The target is cob(I)yrinic acid a,c-diamide adenosyltransferase from a Clostridiaceae bacterium.

Target sequence: MIHLYTGDGKGKTTAAIGLAIRNLGCNGRILFVQFLKNSETGELNILTELNGITFIRPFMRHKGFIFNLKDKQLMEIKEDIEKGFREIIAVITDSEFSLIVLDEILDVIEMGFLSSNDLINVFDKFSEIEFVITGRKATQCIKDRADYITVMNKEKHPFDKEINARKGIEY

Starting minibinder sequence: QKRERLNKPITLLSATRSGDIAEVEFELDGDIYRSNLAKKASGVFVGYMLYEDDLYAIILTKDGKLYLERVKKRQ

Predicted structure:
């Protein structure tokens, strides 16, 4: 089955981690893939240490905000993401996973680094595996393919009161 | 499951840590490769790559040595 966690609110990655931990607690084997991350977050300290979780953060050139990058740099990021995606497919093919988390894959698609068809082809190839996909927006074809859709909407946030991100809470 | 270590020269060019992720750059067969490796409980960093159509684990040891080991396909 396919779980879609989307929307502008907080909690998408946290919910995916929670389901991964539940599955691990029932003797699951998890592949947890995190796209578009280039900085340390608190969950890395635990996810990388857990037996039964294979954690992968695909390599991506260029640090900083993607909207500041020139076309050549964006092409290089696209190449890196496409290569990393092929490597992920090989990892799935060569191992038995009960749950696969593709964190921020929807943002990768929105930026044009992968297509919705690239993701649909993964679902078709591995139709017996549970997937969690996260990101801010999903295309209609992805929504139509999902079995669970959870939209997390921001109703109130401390940033509106100029409270900055805090270690262990936001990162 | 036995893993076969790649028996080719590998030159580690850089390893840059950001917490429990290490970015590595290495030379293999005259080509430059870049990858992210995730820290394991043992303190070893592990990543994955395709090389000559086979899946390899990239392993960075605590003492800074880098190896590639073929991931045996399930048959």

All structures and effects on binding described here are computed predictions, plausible but unmeasured.

## Trial 1

Tighter or looser binding with tyrosine in place of the binder's Leu55? Much looser than the start, by prediction. Leu55 rests against Ala90, Val91 and Asp94 on a target helix, and the variant cannot be placed reliably on the target. A bulky ring with a polar tip may fit this patch poorly.

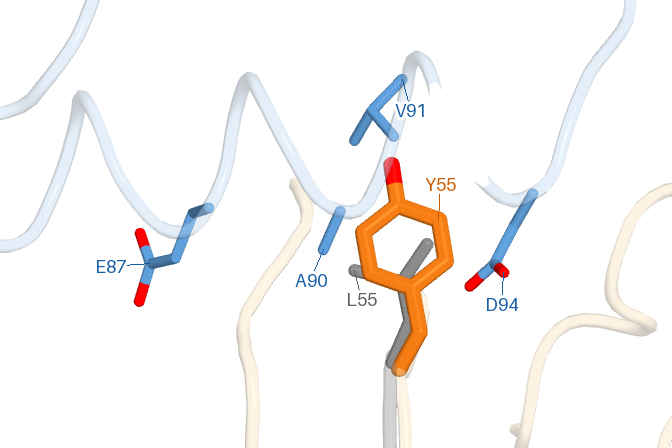
Tyrosine (orange) in place of binder Leu55 (gray), overlaid on the earlier pose, with target Ala90, Val91 and Asp94 in blue. Only one of the repeated predictions is pictured each time, with dashes for its possible hydrogen bonds; the discussion ignores those that don't recur across predictions.

## Trial 2

Gain, loss or no change from isoleucine in place of binder Glu23, aspartate in place of Leu50 and isoleucine in place of Leu55? A large predicted loss, with no dependable bound structure. Glu23 normally forms a salt bridge with target Lys63, while both leucines lie along the target helix. Aspartate could repel target Glu87, though any of these mutations may contribute.

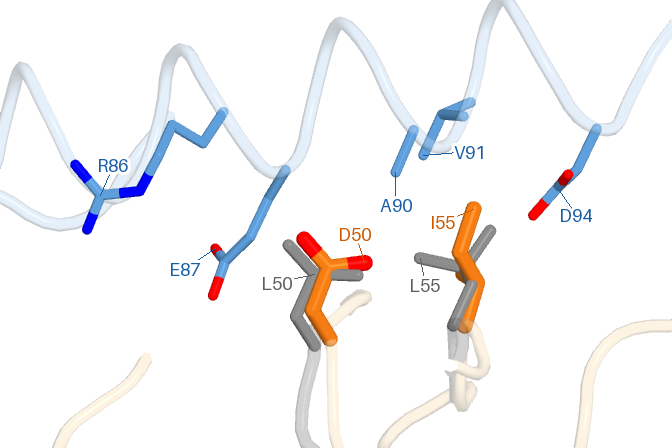
Aspartate and isoleucine in place of binder Leu50 and Leu55, overlaid beside target Arg86, Glu87, Ala90 and Val91.

## Trial 3

How is the favourability of binding affected by arginine in place of binder Lys40, valine in place of Ala41 and serine in place of Tyr48? It is predicted to fall steeply, leaving the binder's position uncertain. Lys40 and Ala41 only graze the target, whereas Tyr48 covers target Ile56 and Val91. Losing that ring is a plausible cause, untested alone.

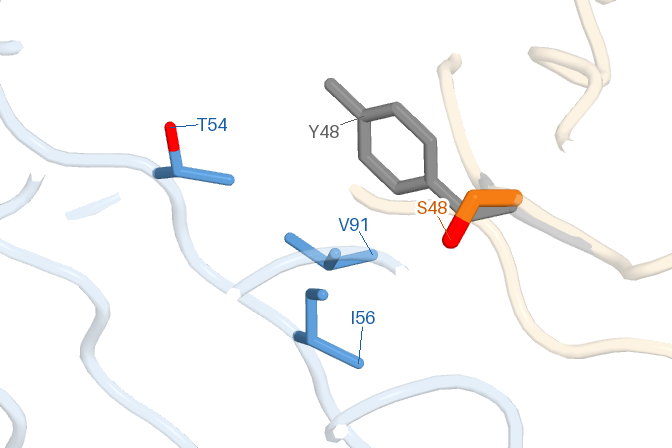
Serine in place of binder Tyr48, overlaid beside target Thr54, Ile56 and Val91.

## Trial 4

How do aspartates in place of binder Asn36 and Ala41, with lysine in place of Leu55, alter the interaction? The modelled interaction is greatly diminished, and no convincing complex emerges. Asn36 hydrogen-bonds to the target backbone at Arg57 and Pro58, and aspartate lacks its donor group. The other mutations may put unwelcome charges beside target Glu49 and Val91.

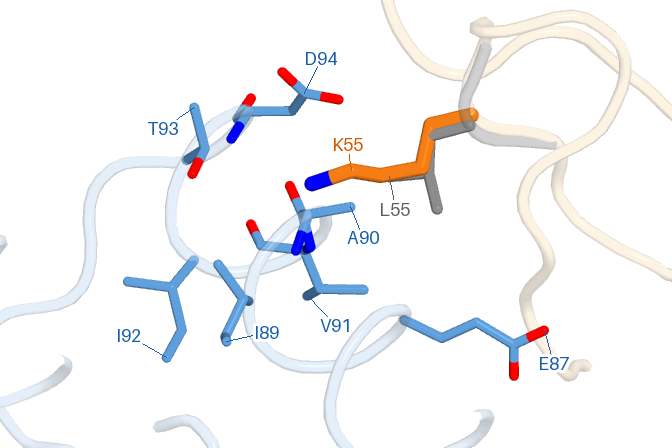
Lysine in place of binder Leu55, overlaid beside target Ala90, Val91 and Asp94.

## Trial 5

With arginine in place of Ile21, aspartate in place of Glu23 and histidine in place of Ala41, does the binder match, exceed or fall short of the best design so far? Its predicted binding falls far short, with no reliable placement. Ile21 nestles against target Leu44, Phe55 and Arg57, probably a poor home for a positive charge. The shorter aspartate may also struggle to reach target Lys63.

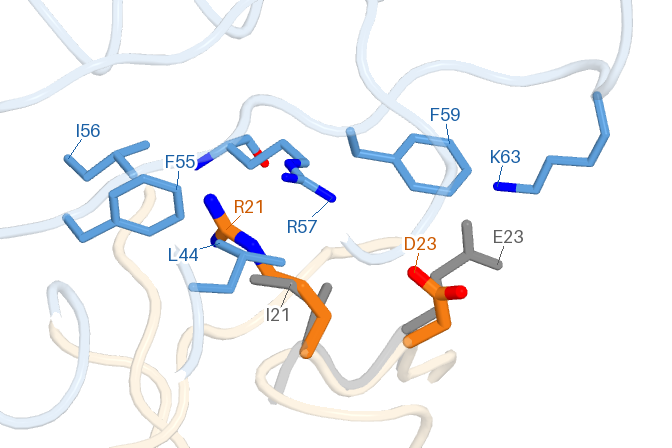
Arginine and aspartate in place of binder Ile21 and Glu23, overlaid beside target Leu44, Phe55, Arg57 and Lys63.

## Trial 6

How does binding shift, if at all, with asparagine in place of binder Gly19? Sharply downward in the prediction, which settles on no clear arrangement. This loop glycine only brushes target Glu40, so contacts do not explain the result. The loop may need a backbone shape that glycine adopts most easily.

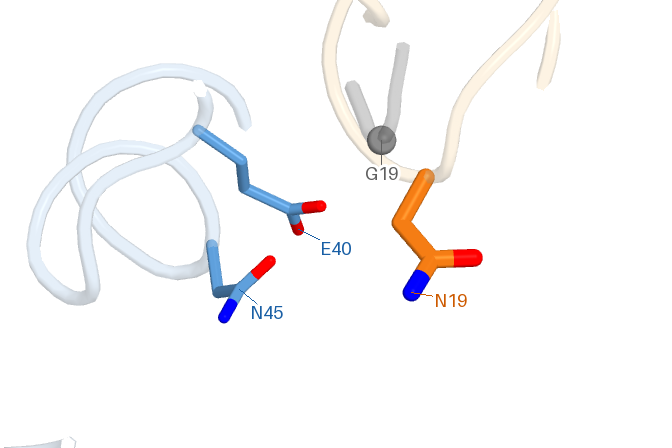
Asparagine in place of binder Gly19, overlaid beside target Glu40 and Asn45.

## Trial 7

Tighter or looser binding with threonine in place of binder Asp20, glutamate in place of Asn36 and glutamine in place of Ala38? Looser, as computed. Threonine gains hydrogen bonds to target Glu40, and glutamine settles against target Phe55. Glutamate touches target Arg57 but loses asparagine's bonds to the target backbone and its contact with Phe59, which may outweigh those gains. The start remains the best design so far.

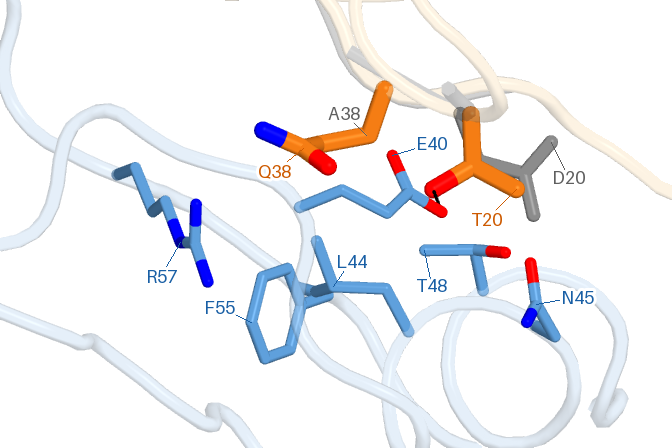
Threonine and glutamine in place of binder Asp20 and Ala38, with target Glu40, Asn45 and Phe55.

## Trial 8

Gain, loss or no change from glutamate in place of binder Arg34? A large predicted gain. Either side chain leans on target Phe59, so the direct contact does not explain it. Elsewhere, binder Asp20 now sits against target Thr48 and the backbone of binder Lys39 hydrogen-bonds to that threonine, while binder Asn36 loses its bond to target Pro58. The binder may be seated a little differently. This mutation is carried forward.

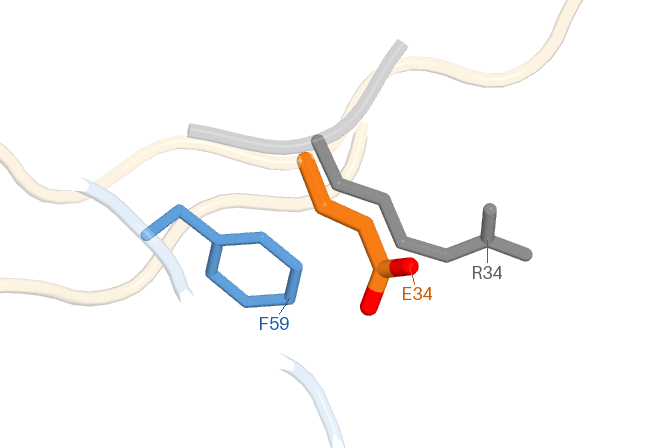
Glutamate in place of binder Arg34, with target Phe59.

## Trial 9

How is the favourability of binding affected by phenylalanine in place of binder Ile21? Computed favourability drops far below that of the Glu34 design. The ring keeps isoleucine's contacts with target Leu44 and Phe55 and adds Arg57. However, binder Asp20 loses a hydrogen bond to target Thr48, and binder Leu50 leaves target Glu87. The extra bulk may push the surfaces out of alignment.

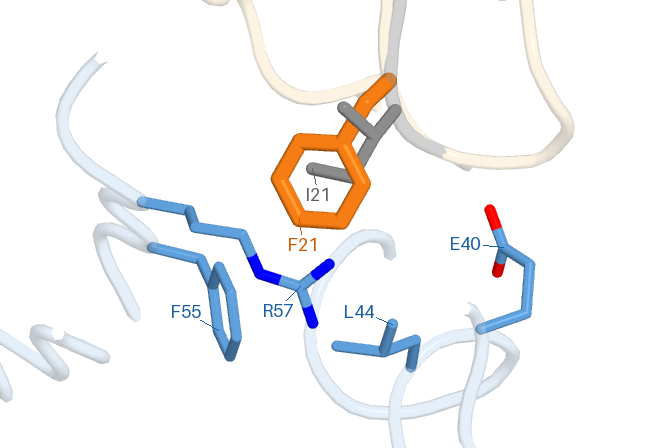
Phenylalanine in place of binder Ile21, with target Leu44, Phe55 and Arg57.

## Trial 10

How does serine in place of binder Ala38 alter the interaction? It is predicted to be much diminished, with no trustworthy bound arrangement. In the best design so far, alanine's methyl group tucks against target Thr48 and Phe55. A hydroxyl there may give up its bonds to water without finding a good replacement partner.

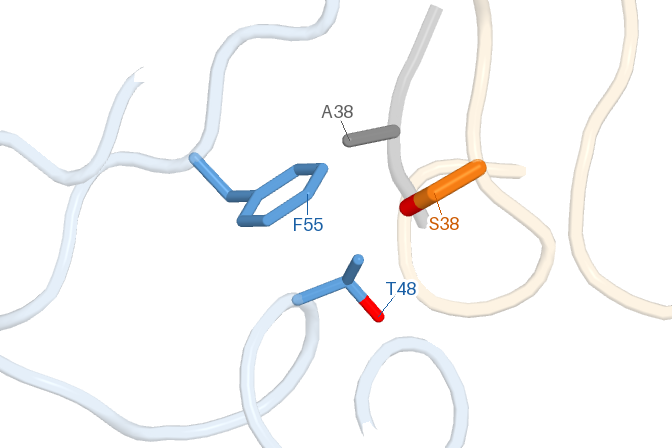
Serine in place of binder Ala38, overlaid beside target Thr48 and Phe55.

## Trial 11

With asparagine in place of Asp20, arginine in place of Glu34 and arginine in place of Lys72, does the binder match, exceed or fall short of the best design so far? It exceeds it in predicted binding. Asp20 holds a negative charge near target Glu49. Neutral asparagine instead hydrogen-bonds to that glutamate and to the backbone of target Leu44, while keeping the bond to Thr48.

Binder position 34 still meets target Phe59, and position 72 hardly reaches target Asp94. Relief of repulsion is therefore the likeliest explanation, although no variant isolates it. All three mutations are carried forward, restoring the original Arg34.

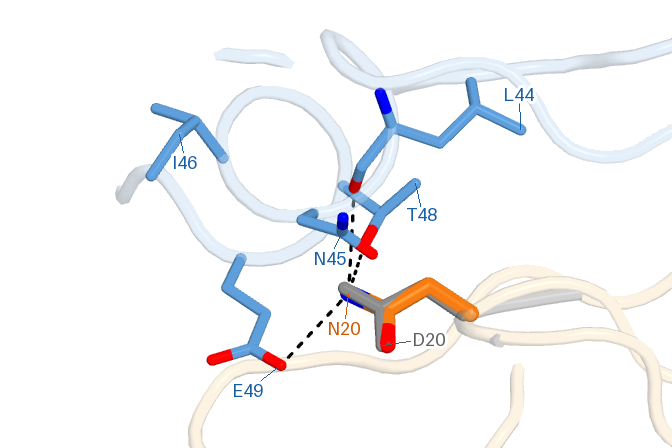
Asparagine in place of binder Asp20, with target Leu44, Thr48 and Glu49.

## Trial 12

How does binding shift, if at all, with leucine in place of binder Ser35, glutamine in place of Asn36 and lysine in place of Met49? Far downward, by prediction. Glutamine loses asparagine's bond to the backbone of target Arg57 and only skims Phe59, while position 35 stays peripheral. The new lysine forms a salt bridge with target Glu87, but links to target Glu49 and Ile53 disappear. The new ion pair apparently cannot compensate.

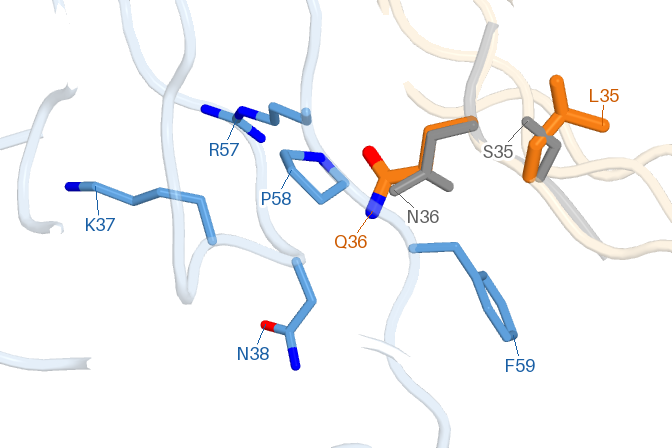
Leucine and glutamine in place of binder Ser35 and Asn36, with target Arg57, Pro58 and Phe59.

## Trial 13

Tighter or looser binding with tyrosine in place of binder Asn36, isoleucine in place of Lys39 and lysine in place of Arg72? Looser, as modelled. Tyrosine spreads over target Asn38, Arg57, Pro58 and Phe59 but lacks asparagine's hydrogen bond. Isoleucine keeps the backbone bond to target Thr48 but forfeits the salt bridge to Glu49, and position 72 remains marginal. Other hydrogen bonds to target Glu49 and Ile53 also go, suggesting that broader contact does not replace these polar links.

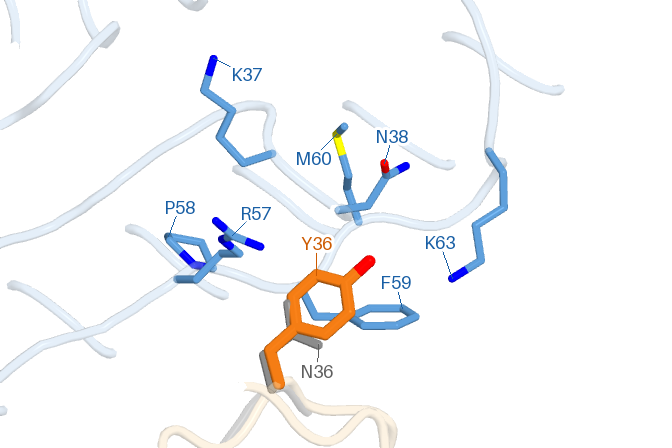
Tyrosine in place of binder Asn36, with target Asn38, Arg57, Pro58 and Phe59.

## Trial 14

Gain, loss or no change from arginine in place of binder Gly19, valine in place of Ile21 and asparagine in place of Lys73? A predicted loss. Position 19 gains hydrogen bonds to target Glu40 and Asn45, but valine scarcely reaches target Leu44, and position 73 lets go of target Asp94. Binder Asn20 also trades target Thr48 and Glu49 for Asn45, possibly a poorer arrangement of the loop.

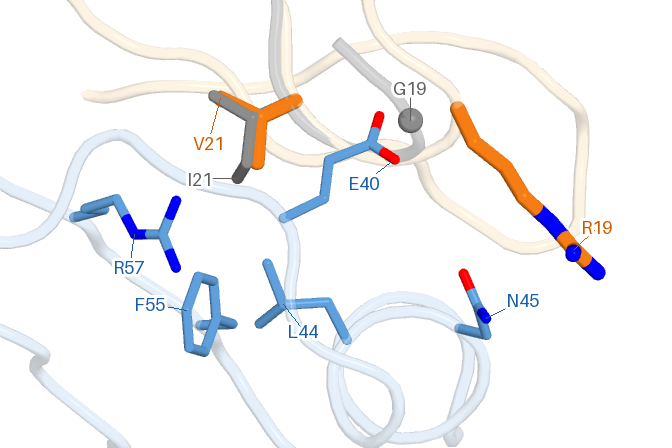
Arginine and valine in place of binder Gly19 and Ile21, with target Glu40, Leu44, Asn45 and Phe55.

## Trial 15

How is the favourability of binding affected by leucine in place of binder Asn20, tyrosine in place of Ala41 and lysine in place of Met49? It is expected to fall greatly, and the complex is poorly defined. Leucine cannot make asparagine's side-chain hydrogen bonds, and tyrosine may crowd target Glu49, where alanine fits closely. Met49 has little target contact to lose, but the effects cannot be separated.

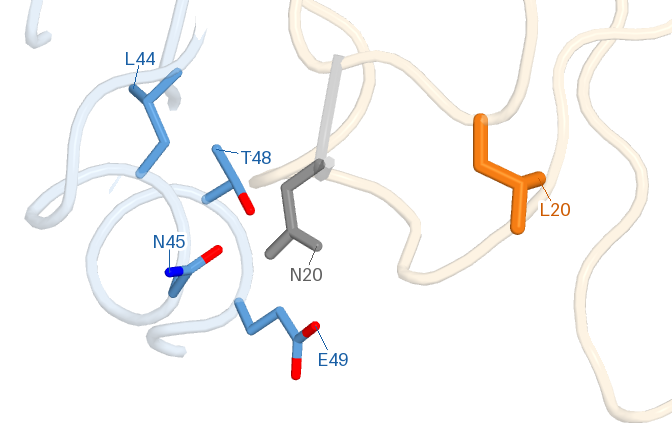
Leucine in place of binder Asn20, overlaid beside target Leu44, Thr48 and Glu49.

## Trial 16

How do arginine in place of binder Glu23, lysine in place of Ala38 and valine in place of Leu55 alter the interaction? The predicted interaction is severely diminished, with no credible placement. Arginine would face target Lys63 with a like charge, lysine may be too long for the space by target Thr48, and valine may cover less of target Ala90 and Val91.

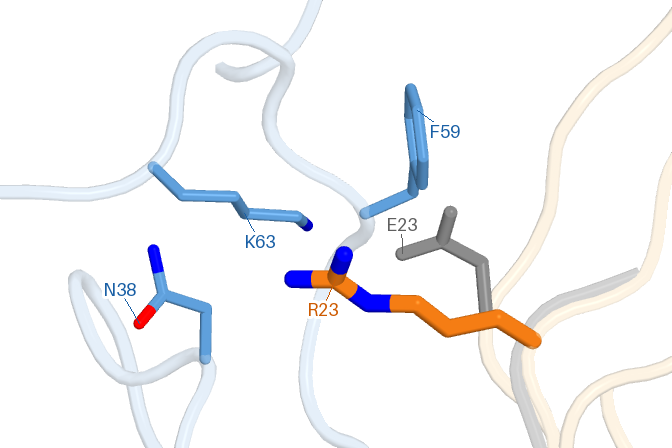
Arginine in place of binder Glu23, overlaid beside target Phe59 and Lys63.

## What the target wants

The best design overall comes from trial 11: QKRERLNKPITLLSATRSGNIAEVEFELDGDIYRSNLAKKASGVFVGYMLYEDDLYAIILTKDGKLYLERVRKRQ

It differs from the start only by asparagine in place of Asp20 and arginine in place of Lys72, yet is predicted to bind far better.

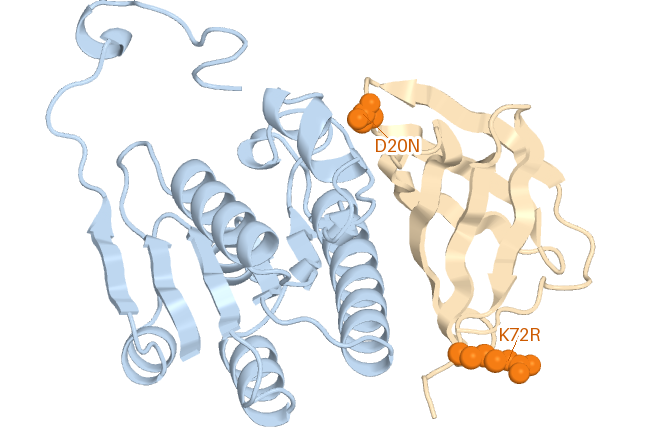
The whole final complex, with the target pale blue, the binder pale orange and the side chains that differ from the start as orange spheres.

The predictions favor closely fitted nonpolar contacts: binder Ile21 against target Leu44 and Phe55, a small Ala38 by target Thr48, aromatic Tyr48 over target Ile56 and Val91, and Leu50 and Leu55 along the target helix bearing Ala90.

Around these, they favor well-matched polar groups. Binder position 20 suits a neutral hydrogen-bonding side chain near target Thr48 and Glu49, and position 36 a short amide that reaches the backbone of target Arg57. Binder Glu23 and Lys39 supply opposite charges for target Lys63 and Glu49. Position 34 accepts arginine or glutamate against target Phe59, with glutamate favored in the only direct comparison.

The single mutations argue against aromatic rings at binder positions 21 and 55, a hydroxyl at 38 and asparagine in place of Gly19. Less directly, the combined mutations argue against facing the target's charges with like charges, or adding contacts at the expense of existing hydrogen bonds.